Q: The target is a bacterial DUF6504 domain-containing protein, or possibly one domain of it: MTFETIDEPIEVITYFDKKQMKPIRFRWRDRAYRVAAINGIWYDIKGRNREYHFHVATRESGSFELIYDSGDFVWKLGRVCLDD

The starting binder is an antibody Fv: VH: DVQLQESGPSLVKPSQTLSLTCSVTGDSITYGYWSWIRKFPGNRLEYMGYVSSSGNAYYNPSLKSRISITRDTSKNQYYLDLNSVTTEDTATYYCANDFQFYWGQGTLVTVSA VL: DIVLTQSPATLSVTPGNSVSLSCRASQSVSKPLHWYQQKSHESPRLLIKYANQLESGIPSRFRGRGRGTRFRLSINSVETEDFGMYFCQQLYNFPLTFGGGTKLEIK

Computed backbone of the complex, before any changes:
Amino acid sequence: MTFETIDEPIEVITYFDKKQMKPIRFRWRDRAYRVAAINGIWYDIKGRNREYHFHVATRESGSFELIYDSGDFVWKLGRVCLDD
Amino acid sequence: DVQLQESGPSLVKPSQTLSLTCSVTGDSITYGYWSWIRKFPGNRLEYMGYVSSSGNAYYNPSLKSRISITRDTSKNQYYLDLNSVTTEDTATYYCANDFQFYWGQGTLVTVSA
Amino acid sequence: DIVLTQSPATLSVTPGNSVSLSCRASQSVSKPLHWYQQKSHESPRLLIKYANQLESGIPSRFRGRGRGTRFRLSINSVETEDFGMYFCQQLYNFPLTFGGGTKLEIK
């Protein structure tokens, strides 16, 4: 099983609670994906901004790296690992 | 709280199949990555493989011809089968959830005539 | 497969002194690099996740740093309870490999 680098903009429905934000669903290449679990969260520093990485599992099978840029308020899809 | 518990025989003869069960409570195995990891005498850890949310498995290439990992979501259990064992397969076997960092207590399996 | 090389293999230290353990990856693993402590007859205990995030309940004398290919675990003022094995693991690419370990022992 291999992760593939995609690095494409995506649309993400995001939930903000009192303590943190959580991606809930996203669309990639006209397919919708529902986040079933957040397996990891980390960030990188990009200048003054943070780039947040969410490793997620989806109900549609597969593992996705969702990346949020706090400076531009945009999401992108980093790496994917689809079940074979 | 999530708990993982390994069960199965502690002694297996060479050439037989080592079969272990991981029973999971406190979380559903329907999602996530549920793995088997073993620790050899001498403290080396080896990642053996996992079963994913789709029910598909990934196996470490070093074991791929001998290993099978399956699950039963109705029992919330997943399983390890390691075929054609030798004394080099003597190890403590752990079940684990890779990305939530849960580990079972481990079970020592000795392969001996 | 991503190979994790830990050094030194054995580190002898007098309690109260500080140590630093190394984990080097054969290729970049970004931040998903984790540190475990394991004592005899116990399951691995997570110390640090994602290179530098201290796990809840772990003493602040443990500190992780690094990204990419070079990572370190520091233990300030080693206590007698800290002796045992230390492993790094990467969760960046499957198989999710472990380092060979560092044994921390009393000098």

Where does it sit?

A: On a patch of strands, including A36 to D44, and the surrounding loops. Binder residues carry H: or L: for heavy or light chain, and unprefixed residues are the target's. Numbering runs sequentially along each chain. All structures and outcomes here are computed, and no binding has been measured.

Q: The first variant has Y to W at position H:31, Y to H at H:50 and F to H at H:99. H:Y31 rests against A36 and R59, H:Y50 against M1, and H:F99 against N39 and H55. Is it an upgrade?

A: No, a predicted downgrade. It has no reliable placement on the target, and no single mutation can be blamed. The starting design remains the current lead.

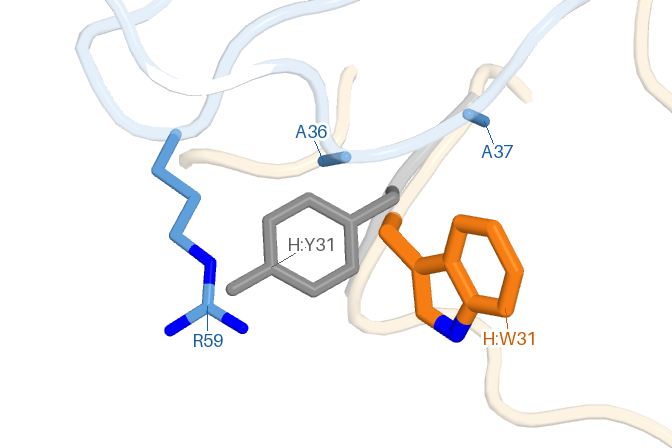
Y to W at H:31 near A36, A37 and R59, overlaid on the earlier pose, with the old side chain gray, the new orange and the target blue. Throughout, dashed lines are the polar contacts of just the one model drawn; the text goes by what most predictions agree on, which may be fewer bonds.

Q: How does Y to G at H:33 fare? That tyrosine only grazes M1, N39 and S63.

A: Worse, in the prediction, with its position uncertain. Glycine removes the ring and loosens the backbone, so either filling this space or steadying the loop probably matters.

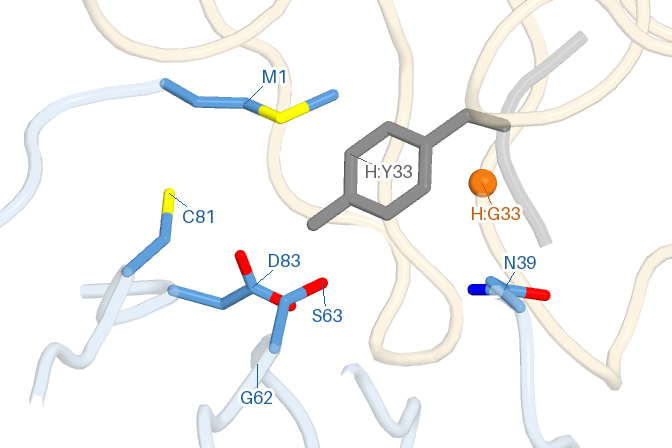
Y to G at H:33, near M1, N39 and S63.

Q: Take Y to W at H:31, Y to H at H:50, and S to H at H:54, where serine hydrogen-bonds to D83. Is binding preserved?

A: No, it's predicted to fall. No dependable complex emerges to show why.

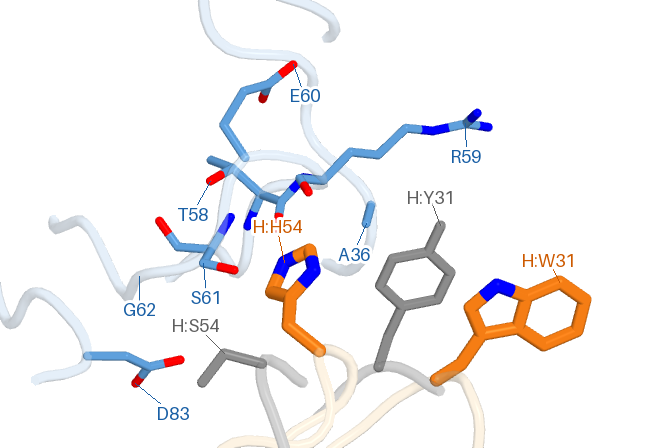
Y to W at H:31 and S to H at H:54, overlaid on the earlier pose near A36, R59 and D83.

Q: What about Y to I at H:31, Y to L at H:33 and S to R at H:52? H:S52 also hydrogen-bonds to D83. An upgrade?

A: No, a computed downgrade, without a settled pose. Arginine could pair with aspartate, but its bulk or the lost rings may outweigh that.

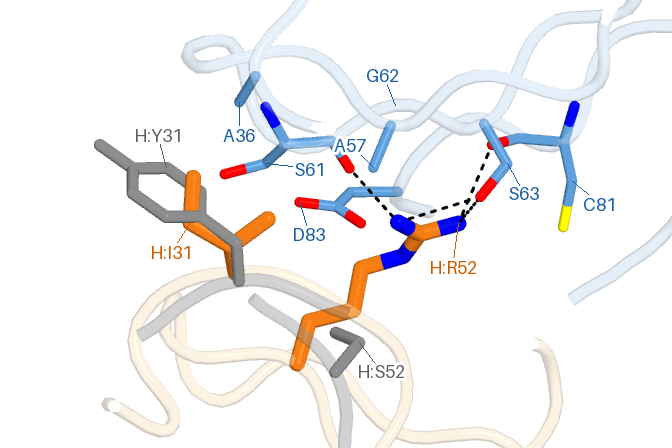
S to R at H:52 and Y to I at H:31, near A36, S63 and D83.

Q: How does pairing Y to W at H:31, beside A36 and R59, with F to H at H:99, beside N39 and H55, compare with the lead?

A: It's predicted to fare worse, with no trustworthy contacts. The first variant's setback therefore doesn't seem to rest on H:50 alone.

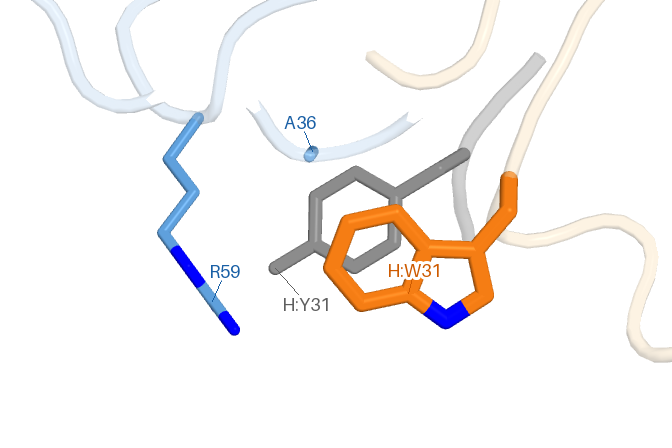
Y to W at H:31, near A36 and R59.

Q: Next come Y to F at H:50, S to D at H:53 and Y to L at L:50. H:S53 brushes D83, while L:Y50 lies against G40 and W42 and hydrogen-bonds to the N39 backbone. Does binding hold?

A: No, predicted binding drops, and the pose is unresolved. Leucine cannot make that hydrogen bond, and an aspartate near D83 may be repelled.

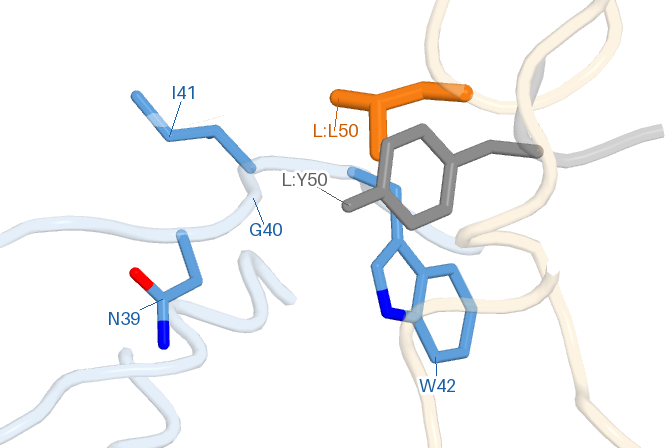
Y to L at L:50, near N39, G40 and W42.

Q: Is Y to F at both H:33 and H:50, the tyrosines near M1, an upgrade?

A: No, it's modelled as a downgrade, with uncertain docking. Only the hydroxyls are removed, suggesting that polarity helps at one or both positions.

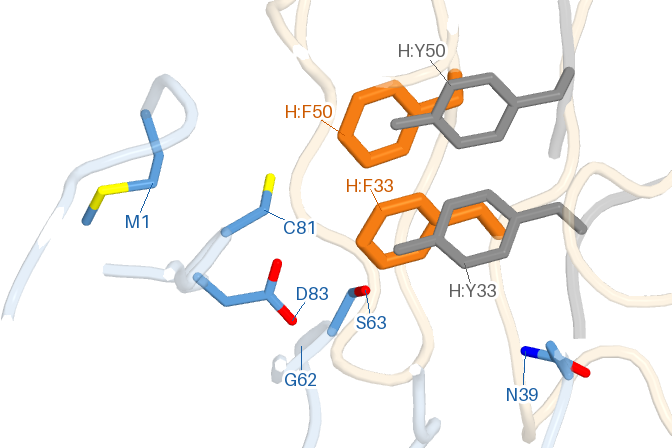
Y to F at H:33 and H:50, near M1, N39 and S63.

Q: Consider Y to M at H:58, Y to I at L:50 and Y to Q at L:92. H:Y58 touches M1, L:Y50 touches W42, and L:Y92 lies against R79, also bonding to it through its own backbone. How does this fare?

A: Worse, by prediction, with no clear placement. Losing flat aromatic surfaces may cost packing, though the mutations can't be separated.

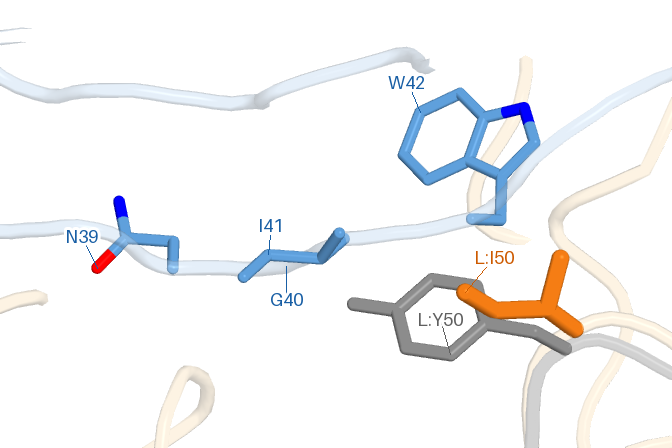
Y to I at L:50, overlaid on the earlier pose near N39, G40 and W42.

Q: Now S to H at H:54, D to V at H:98 and F to H at H:99. H:S54 bonds to D83, H:D98 has no stable target contact, and H:F99 meets N39 and H55. Is binding preserved?

A: Preserved and greatly improved, in the prediction, so this becomes the current lead. H:H54 hydrogen-bonds to the R59 backbone, H:H99 keeps the N39 contact, and H:V98 makes no lasting one. H:Y33 now presses against N39 and D84, hydrogen-bonding to the latter. The bonds from H:S52 to D83 and L:Q53 to the I41 backbone disappear, as does the contact of L:Y50 with G40.

Both histidines appeared separately in losing variants. Removing the charge at H:98 may help the loop settle, but no variant isolates that.

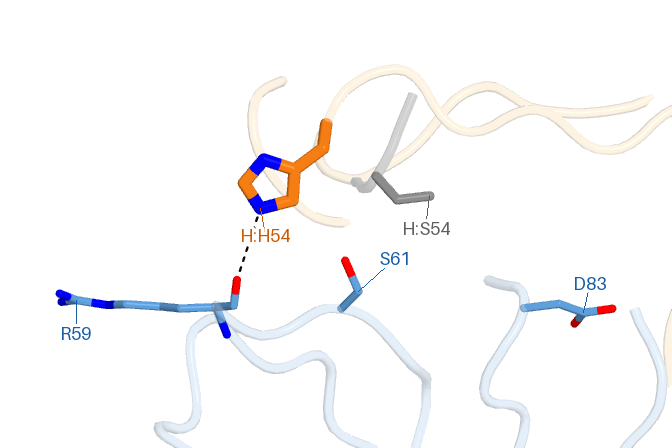
S to H at H:54, near R59, S61 and D83.

Q: On that lead, is Y to M at H:31 with F to L at L:94 an upgrade? H:Y31 still meets A36 and R59, and L:F94 touches M1.

A: No, a large predicted downgrade, with no credible pose. One or both spots may need a broad, rigid ring.

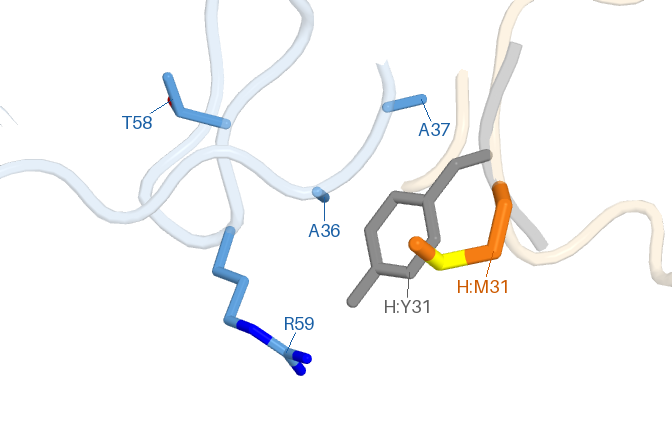
Y to M at H:31, near A36, A37 and R59.

Q: How do Y to W at H:31 and Y to H at H:50 fare on this lead? H:Y31 lies against A36 and R59, and H:Y50 touches M1 and now hydrogen-bonds to D84.

A: They're predicted to fare better, and both are carried forward. H:W31 adds A37 to the tyrosine's contacts, plausibly because its larger ring covers more of the small alanines. H:H50 keeps M1 but loses the D84 bond. H:H54 now bonds to the T58 and S61 backbones and lies against R59. This pair was in losing variants earlier, so its value appears to depend on the accompanying mutations.

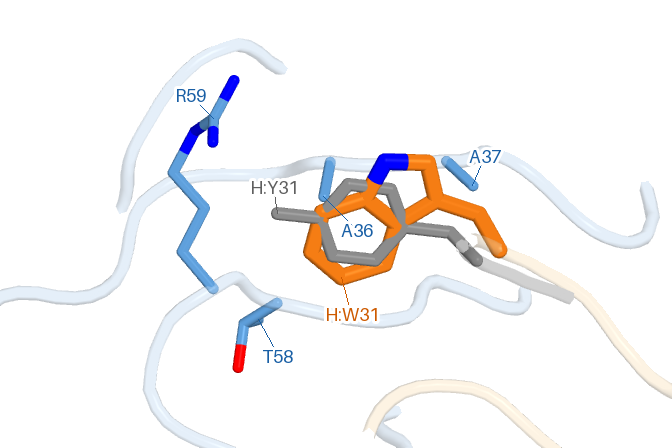
Y to W at H:31, near A36, A37 and R59.

Q: Does binding survive H to Y at H:54 with S to G at L:30? H:H54 makes those backbone bonds, and L:S30 skims W42.

A: No, predicted binding falls sharply, and placement becomes unreliable. Tyrosine is longer and lacks histidine's ring nitrogens, so it may not fit, though the glycine could contribute.

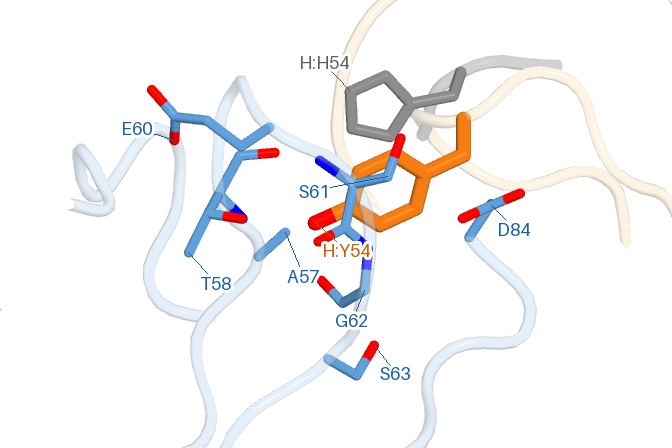
H to Y at H:54, overlaid on the earlier pose near T58, S61 and D84.

Q: Take W to Q at H:31, Y to H at H:33 and K to Y at L:31. H:W31 covers A36, A37 and R59. H:Y33 touches M1 and N39 and hydrogen-bonds to H55 and S63. L:K31 lies along W42 and bonds to the Y43 backbone. An upgrade?

A: No, a steep computed downgrade, with no firm pose. Glutamine offers less nonpolar surface and histidine less reach, but any of these mutations could be responsible.

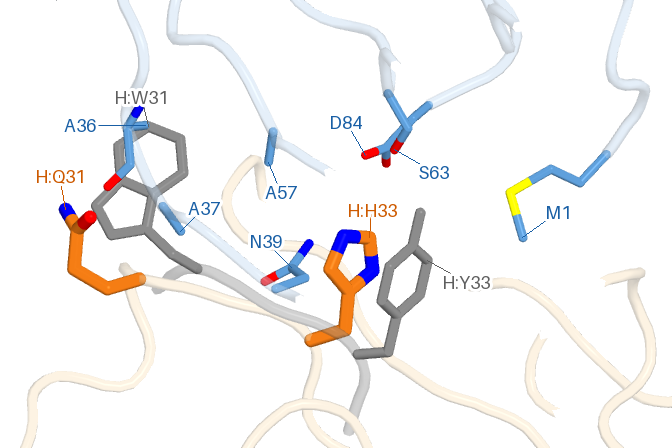
Y to H at H:33 and W to Q at H:31, near A36, N39 and S63.

Q: How does Q to V at H:100 fare? The glutamine hydrogen-bonds to the I38 backbone.

A: Far worse, the prediction says, with docking left uncertain. Valine's short, nonpolar side chain cannot make that bond, and since this mutation stands alone, the bond is likely an anchor.

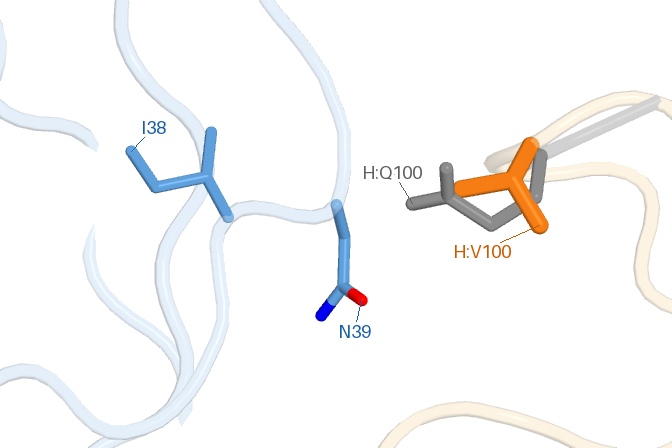
Q to V at H:100, overlaid on the earlier pose near I38 and N39.

Q: Is binding preserved with L to S at L:91, where leucine has no consistent target contact?

A: Preserved and improved, as modelled, and the mutation is kept. Serine makes no consistent contact either, so contacts don't explain the gain. The smaller side chain might let nearby loops settle.

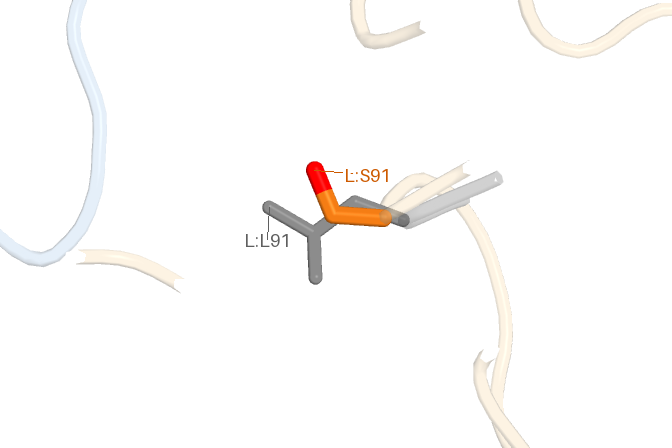
L to S at L:91, with no target residue close enough to draw.

Q: Which design is best overall?

A: That last variant, predicted to be far better than the start, with a confidently modelled interface. It carries H:W31, H:H50, H:H54, H:V98, H:H99 and L:S91: VH: DVQLQESGPSLVKPSQTLSLTCSVTGDSITWGYWSWIRKFPGNRLEYMGHVSSHGNAYYNPSLKSRISITRDTSKNQYYLDLNSVTTEDTATYYCANVHQFYWGQGTLVTVSA VL: DIVLTQSPATLSVTPGNSVSLSCRASQSVSKPLHWYQQKSHESPRLLIKYANQLESGIPSRFRGRGRGTRFRLSINSVETEDFGMYFCQQSYNFPLTFGGGTKLEIK

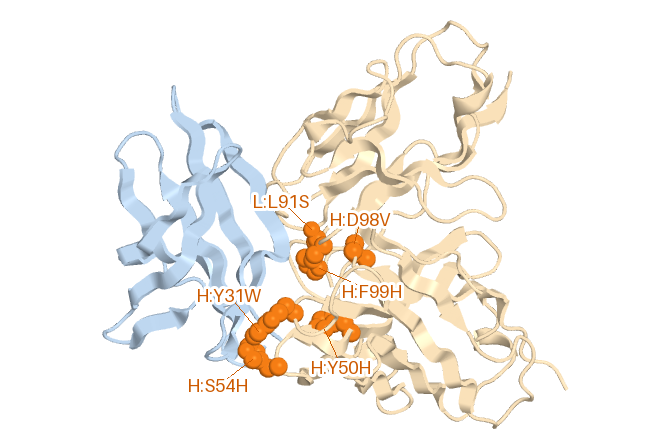
The final complex, with the target pale blue, the binder pale orange and the changed side chains as orange spheres.

Q: What does this target want from a binder?

A: The predictions favor aromatic cover combined with well-placed hydrogen bonds. H:W31 covers A36, A37 and R59, while H:H50, H:Y58 and L:F94 gather around M1. L:Y50 lies against W42, and L:Y92 against R79.

On the polar side, they favor glutamine at H:100 for the I38 backbone, histidine at H:54 for the T58 and S61 backbones, and tyrosine at H:33 for H55, S63 and D84. H:H99 meets N39, and L:R67 forms a salt bridge with D44. Away from direct contact, they favor serine at L:91 and, within its combination, valine at H:98.

They argue against stripping the H:33 side chain or making H:100 short and nonpolar. Less certainly, since these changes came in groups, they disfavor replacing interface rings with non-aromatic side chains. A mutation that loses in one combination may still suit another.